# Nanobody edits against a DUF2293 domain

The surface this nanobody covers is mostly helical, with a patch of aromatic and aliphatic side chains, several acidic residues and a few adjoining loop positions. It belongs to the target, a DUF2293 domain-containing protein from Hyphomicrobiales.

Target sequence, possibly one domain of the full protein: MTTKRQQAIAKALTSTIPRVPYFDAEAIRGAAGSRRMRDLPPATALWLAAVAYIRHAHTDYDTLLDDGYGRDAARFFVVDAINDVLDRWGATRRLEPDATDEGDDLASGRIDDDQE

Starting nanobody (VHH): ELQLVESGGGLVQAGGSLTVSCAASGRISGINDIGWSRQAPGKERELVAGIYSDGKLKYADTVKGRFTISRDNAKNTLYLQMNSLKPEDTAMYYCAAPAKDPWGTSTLYWGQGTQVTVSG

In silico complex, binder last:
């Protein structure tokens, strides 16, 4: 049996992105349960981790950064791609265009975008 | 498939105004999240202004209040009106938009850019 927090994150994952593939779900649960997200409500941590994971694993975001786009430009141009993935996963919410970068910064710490 | 062509760049004095345009060809429907970025020598390509698929606007802090982004859906054309231009606005201006490729995958398309040079 996992911790109460881990159980709450898993429940949030199933309710928020019920059709997420197994290996994507493993990565997202791990990021949401990280120490840097421990002060967030479990559902909030899950959502921010899911968005950050999709951005890095399922969009051109990292390629845009490698091509010389700044972070704000790269984030802007992948919003629809993120929402397409969320739709395929049956998501109950969407990434809002005016969402702040603060939550993304917390989640991005799990998915390192420092590319050397 | 989707092609984007920027135009309207040029040389302008500080304090002046200029409008750049981005015409889409090869596809008429389905342009979502479309925007302008710019790149000065030695710098990364930064977002200037964008229009999200729901119509909300985004501006870089450095251009807010001076630049206005708009689109003409009938002409499938994106515009950037630049007022109160400063030498630091000198850059190559690019438009870009994600669109679905024939396999249904969202791919970012971009144009060749149009140069804006602000002197003075």
């Amino acid at each position: 049996m996992t911790t109460k927090r881990q159980q709450a994150i898993a429940k949030a994952l199933t309710s928020t992105i019920p059709r997420v593939p197994y290996f994507d779900a493993e990565a997202i649960r791990g990021a949401a349960g990280s120490r840097r997200m421990r002060d967030l409500p479990p559902a909030t941590a899950l959502w921010l981790a899911a968005v950050a994971y999709i951005r890095h694993a399922h969009t051109d975001y990292d390629t845009l950064l490698d091509d010389g786009y700044g972070r704000d430009a790269a984030r802007f141009f992948v919003v629809d791609a993120i929402n397409d993935v969320l739709d395929r996963w049956g998501a109950t919410r969407r990434l809002e265009p005016d969402a702040t970068d603060e939550g993304d910064d917390l989640a991005s710490g799990r998915i390192d975008d420092d590319q050397e | 498939e989707l092609q984007l062509v920027e135009s309207g760049g040029g040389l302008v004095q500080a304090g002046g105004s200029l409008t750049v345009s981005c015409a889409a060809s090869g596809r008429i429907s389905g342009i979502n999240d479309i925007g302008w970025s710019r790149q000065a020598p030695g710098k990364e390509r930064e977002l200037v202004a964008g229009i999200y698929s729901d119509g909300k606007l985004k501006y870089a802090d450095t251009v807010k209040g001076r630049f206005t982004i708009s689109r003409d859906n009938a002409k499938n054309t994106l515009y950037l009106q630049m007022n109160s231009l400063k030498p630091e606005d000198t850059a190559m201006y690019y438009c870009a938009a994600p669109a679905k490729d024939p396999w249904g995958t969202s791919t970012l398309y971009w144009g060749q850019g149009t140069q804006v040079t602000v002197s003075g």

All structures and binding outcomes here come from computation, and none has been measured. Residues are numbered sequentially along each chain, not by an antibody scheme. Each mutant is built on and compared with the baseline, the best design up to that point.

## 1. G50D

In the binder's CDR2, Gly50 only grazes target Phe76. With aspartate in its place, computed binding goes down sharply. The model finds no reliable placement for this mutant, so its contacts are unknown. A charged side chain probably fits poorly so close to an aromatic ring.

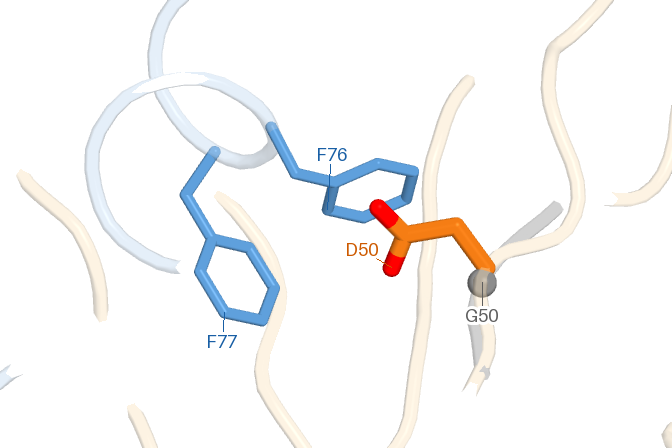
G50D overlaid on the baseline pose, with the old residue in gray, the new side chain in orange and target Phe76 and Phe77 in blue. These views use one predicted model apiece and draw its polar contacts as dashes; the text follows the consensus of the predictions, so the two can differ.

## 2. Y52W

This edit enlarges CDR2 Tyr52, which rests against target Phe76 and Pro97. The mutant is predicted to bind worse. Trp52 keeps both partners and also reaches target Val79, but binder Lys56 loses contact with Pro97. The bigger ring may make room for itself at the expense of the rest of the loop.

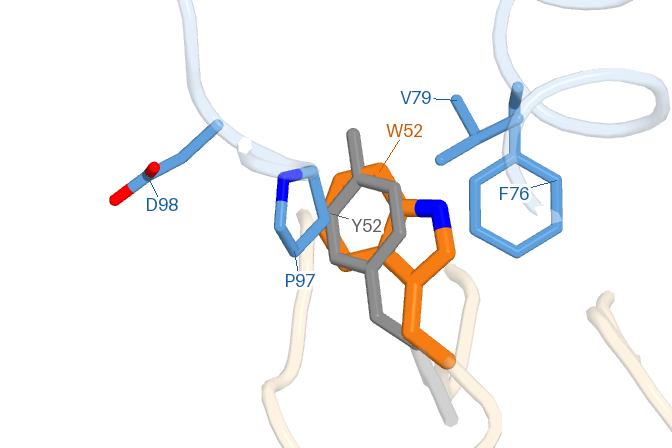
Y52W with target Phe76, Val79, Pro97 and Asp98.

## 3. A96V

Ala96, at the start of the binder's CDR3, sits against target Phe77. Valine there makes the nanobody less likely to bind, by the model. The predicted complex is too uncertain to read, though a branched side chain could be crowding a space that suits a methyl group.

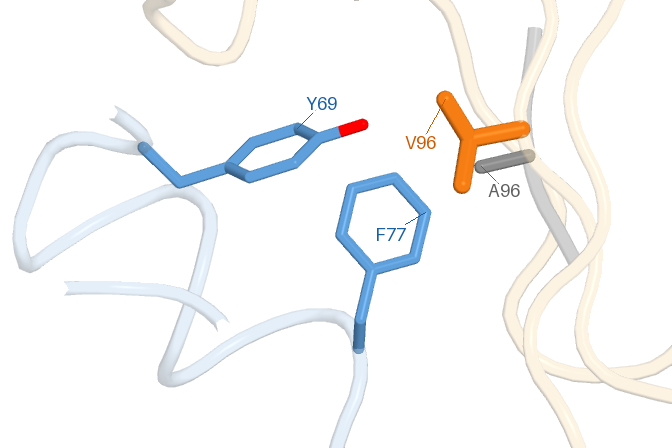
A96V with target Tyr69 and Phe77.

## 4. G35V

CDR1 Gly35, in faint contact with target Phe76 and Phe77, becomes valine. The result is predicted to bind far worse, and no dependable pose emerges. Valine is chemically compatible with phenylalanine, so lack of room is the likelier problem.

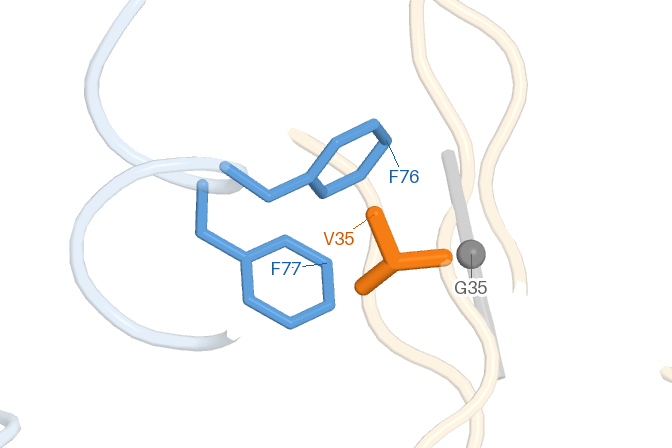
G35V overlaid on the baseline pose, with target Phe76 and Phe77.

## 5. G35F

The same binder glycine, beside target Phe76 and Phe77, now becomes aromatic. Computed binding drops steeply, and the model cannot settle on a bound arrangement. Taken with G35V, this suggests that the absence of a side chain lets the target's rings approach the binder.

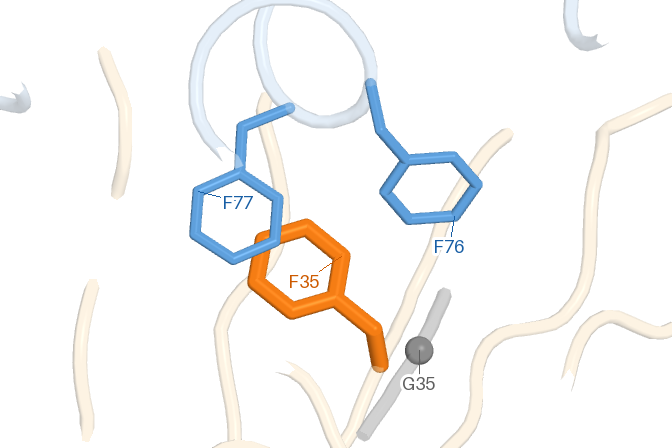
G35F with target Phe76 and Phe77.

## 6. N32G

CDR1 Asn32 lies against target Asp80 and hydrogen-bonds to it. With the side chain removed, computed binding goes up, and N32G enters the baseline.

Gly32 hardly meets Asp80, but the backbone of binder Asp33 gains a hydrogen bond to that residue, and binder Lys56 forms a salt bridge with target Glu96. Glycine's backbone freedom may let CDR1 seat itself better, outweighing the lost contact.

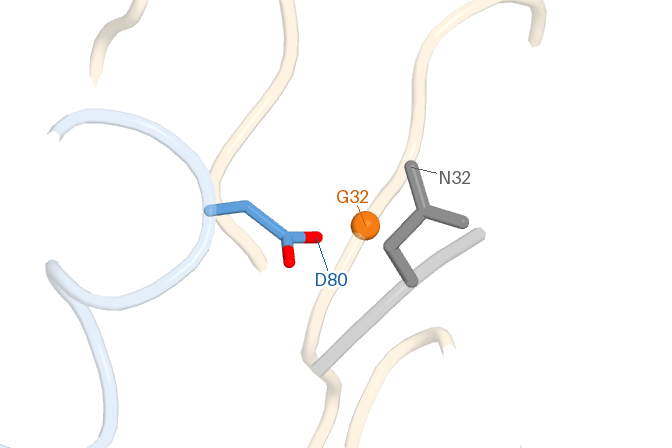
N32G with target Asp80.

## 7. S106W

Tryptophan replaces CDR3 Ser106, which has only marginal contact with target Asp60 and Ala81. This mutant is predicted to bind better and becomes the baseline, with N32G retained.

Trp106 lies across target Asp80, Ala81 and Asp84 and hydrogen-bonds to Asp84, while binder Asp33 loses its bond to the Asp80 backbone. The indole probably suits this acidic helix because it offers both a broad contact surface and an NH donor.

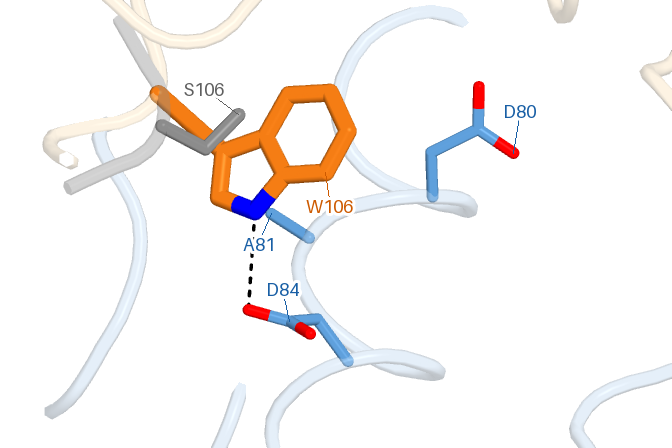
S106W with target Asp80, Ala81 and Asp84.

## 8. S53N

CDR2 Ser53 hydrogen-bonds to target Asp80. Swapping it for asparagine leaves computed binding about level, so the baseline keeps serine. Asn53 merely brushes Asp80, which suggests that the serine's hydrogen bond contributes little.

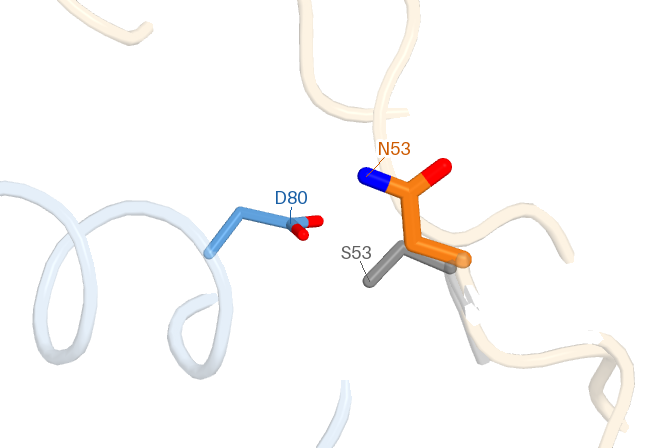
S53N with target Asp80.

## 9. G50N

Binder Gly50, just within reach of target Phe76, takes on a neutral amide. By the model, the mutant is much less likely to bind. It has no trustworthy pose. Asparagine resembles aspartate without the charge, so charge alone is unlikely to explain the earlier G50D result.

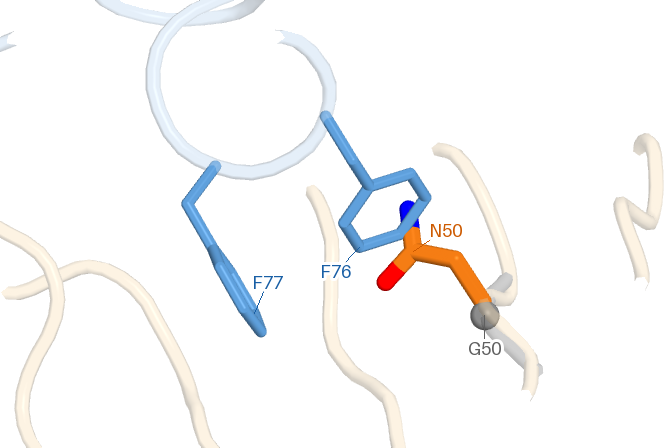
G50N overlaid on the baseline pose, with target Phe76 and Phe77.

## 10. G50E

Glutamate puts a longer, more flexible acid where binder Gly50 skims target Phe76. Computed binding falls a long way, and the placement of the nanobody is again uncertain. The shared outcome of aspartate, asparagine and glutamate points to a shortage of space, though burying a polar group may add to the cost.

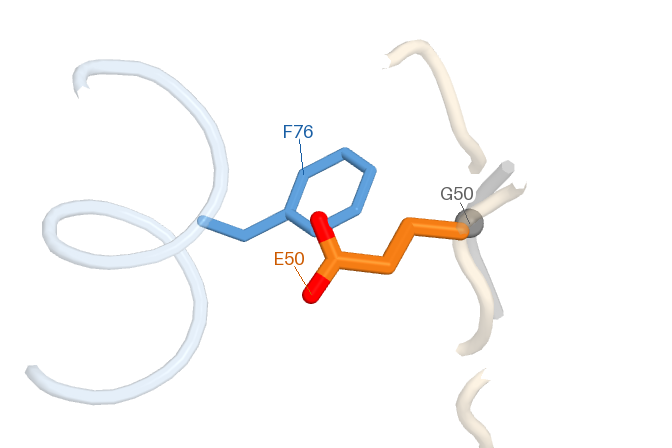
G50E overlaid on the baseline pose, with target Phe76.

## 11. Y52T

In the baseline, binder Tyr52 contacts target Phe76 and Pro97 and hydrogen-bonds to target Asp98. The smaller threonine is predicted to bind about as well and is not carried forward.

Thr52 keeps only the Pro97 contact, and binder Pro98 comes away from target Phe77. Alongside Y52W, this suggests that the position tolerates a smaller side chain more readily than a larger one.

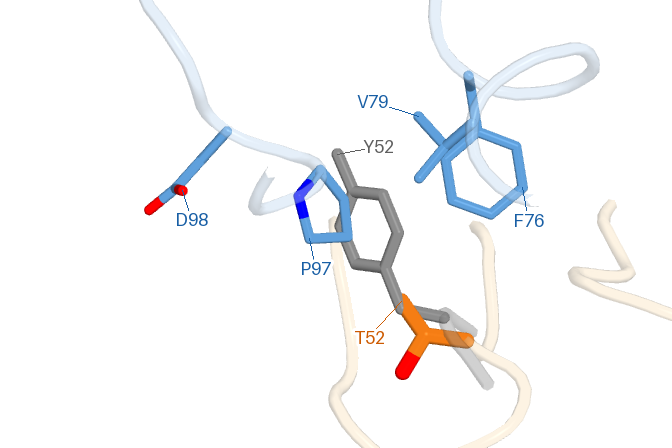
Y52T with target Phe76, Val79, Pro97 and Asp98.

## 12. I51L

CDR2 Ile51, which has slight contact with target Phe76, changes to its isomer leucine. Computed binding goes down. Leu51 is just as peripheral, and binder Ser53 loses its hydrogen bond to target Asp80. S53N gives up that bond with no clear cost, so the contacts do not explain this result.

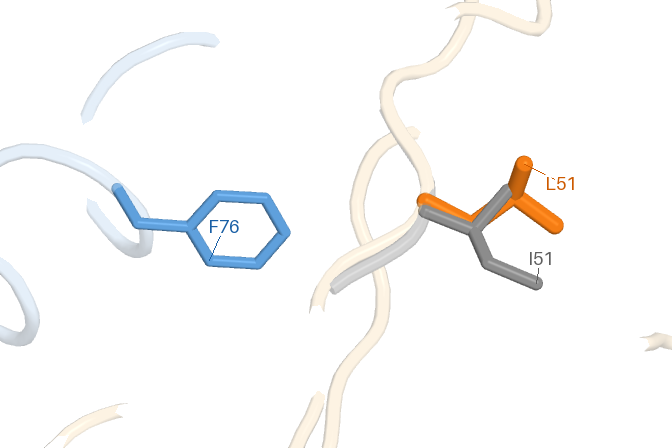
I51L with target Phe76.

## 13. S53H

Histidine replaces binder Ser53, a hydrogen-bond partner of target Asp80. The model rates this mutant far less likely to bind. His53 still bonds to Asp80, but binder framework residue Leu47 loses contact with target Asp72. Since asparagine is tolerated here, the bulkier ring may be shifting how the nanobody sits.

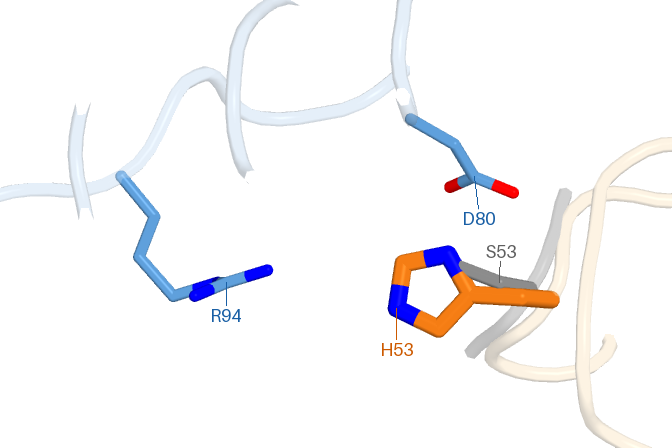
S53H with target Asp80 and Arg94.

## 14. G32Y

Binder Gly32, in glancing contact with target Asp80, becomes tyrosine. The mutant is predicted to bind worse. Tyr32 engages Asp80 no more than glycine does, so the edit plausibly gives up backbone freedom and gets nothing in return.

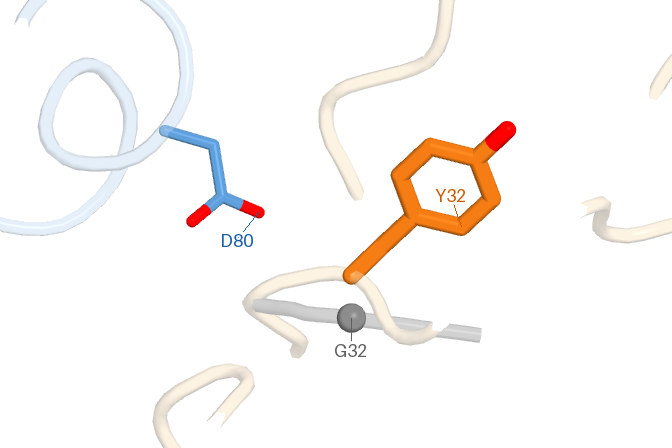
G32Y with target Asp80.

## 15. A96F

An aromatic ring replaces the methyl group that binder Ala96 holds against target Phe77. There is a large fall in computed binding. Phe96 contacts target Phe76 and Phe77, but binder Leu47 loses Phe77 and binder Leu108 loses target Leu64. The ring appears to wedge apart surfaces that already fit.

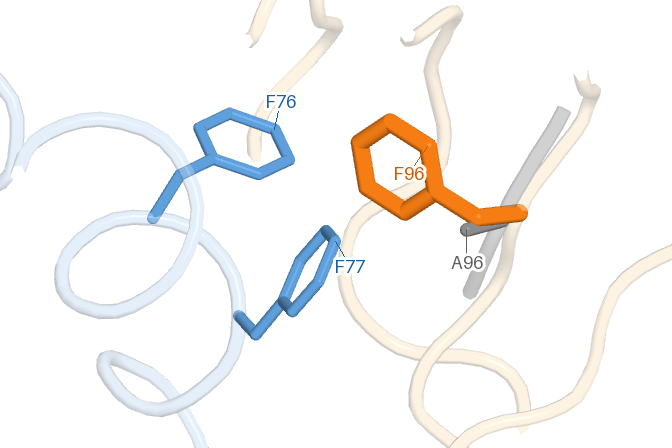
A96F with target Phe76 and Phe77.

## 16. D33N

CDR1 Asp33 leans on target Phe76 and bonds through its backbone to target Asp80, whose negative charge lies close to its own. With asparagine here, the nanobody is more likely to bind, by the model. D33N joins N32G and S106W in the baseline.

Asn33 keeps those contacts and adds a hydrogen bond to the Phe76 backbone. The amide probably helps by removing repulsion and supplying a donor, with almost no change in size.

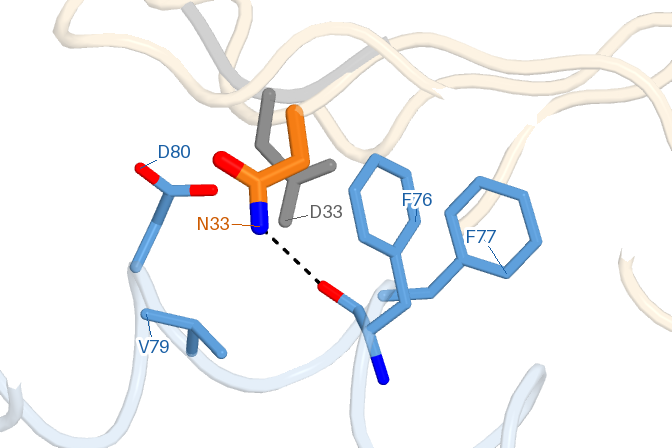
D33N with target Phe76, Phe77, Val79 and Asp80.

## 17. A96L

Leucine is tried at binder Ala96, next to target Phe77. Computed binding declines. Leu96 reaches target Tyr69 as well as Phe77, and binder Asp54 takes over from Lys56 against target Pro97. Framework Glu44 and Leu47, however, lose target Gly70 and Asp72, respectively. As with valine and phenylalanine, excess bulk is the likely cause.

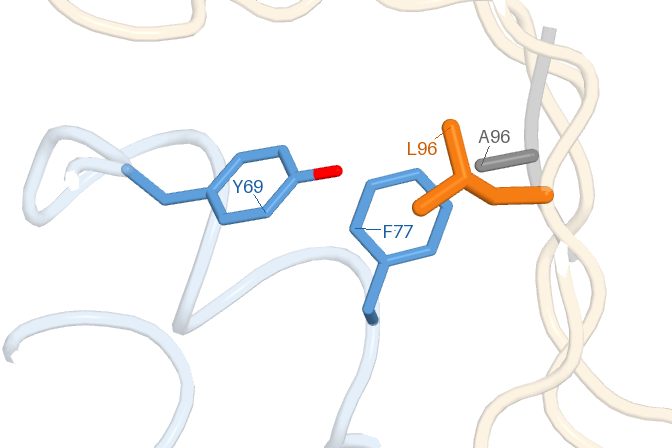
A96L with target Tyr69 and Phe77.

## 18. D54L

CDR2 Asp54 sits near the like charge of target Glu96. Changing it to leucine makes little difference to computed binding, and the baseline stands. Leu54 finds no consistent partner on the target, which suggests a peripheral position where the repulsion matters little.

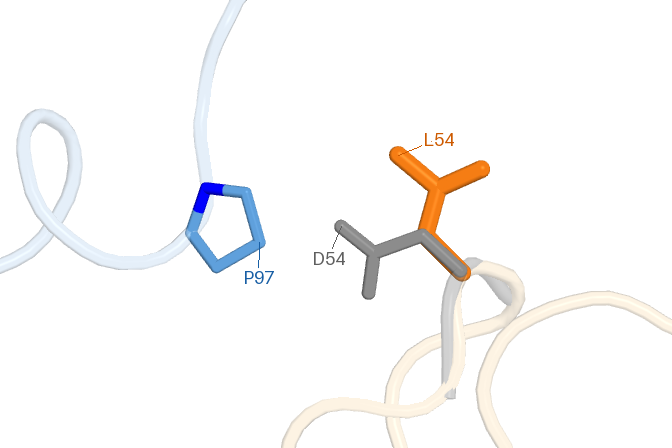
D54L with target Pro97.

## The resulting design

The best design carries N32G, D33N and S106W. It is predicted to bind far better than the starting nanobody, and the model is confident in its interface.

Final sequence: ELQLVESGGGLVQAGGSLTVSCAASGRISGIGNIGWSRQAPGKERELVAGIYSDGKLKYADTVKGRFTISRDNAKNTLYLQMNSLKPEDTAMYYCAAPAKDPWGTWTLYWGQGTQVTVSG

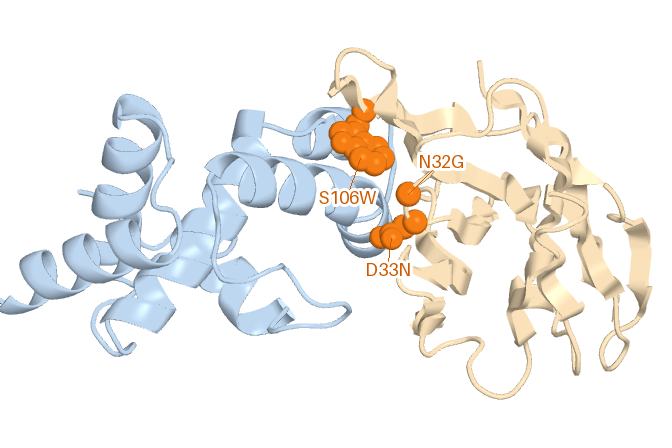
The whole final complex, with the target in pale blue, the binder in pale orange and the side chains that differ from the start as orange spheres.

## What this target wants from a binder

The predictions favor a close fit around target Phe76 and Phe77, supplied by binder Asn33, Leu47, Tyr52, Ala96, Pro98 and Leu108. To one side, framework Glu44 and Arg45 engage the target loop from Gly68 to Gly70, largely through the arginine's hydrogen bonds. Binder positions 44, 45, 47, 98 and 108 are not edited, so their roles rest on modelled contacts alone.

Near those target rings, the model prefers small binder residues: glycine at 35 and 50 and alanine at 96. Every larger replacement tried lowers computed binding, even when the new side chain gains contacts.

Along target Asp80 to Asp84, the predictions favor hydrogen-bond donors without negative charge. On the binder, that means asparagine at 33, with a flexible glycine at 32, and tryptophan at 106, while Lys100 makes a modelled salt bridge to Asp84.

CDR2 allows some latitude, as Thr52, Asn53 and Leu54 each leave computed binding about unchanged. The predictions argue against leucine at 51, tryptophan at 52 and histidine at 53, and more generally against bulk that disturbs contacts elsewhere in the interface.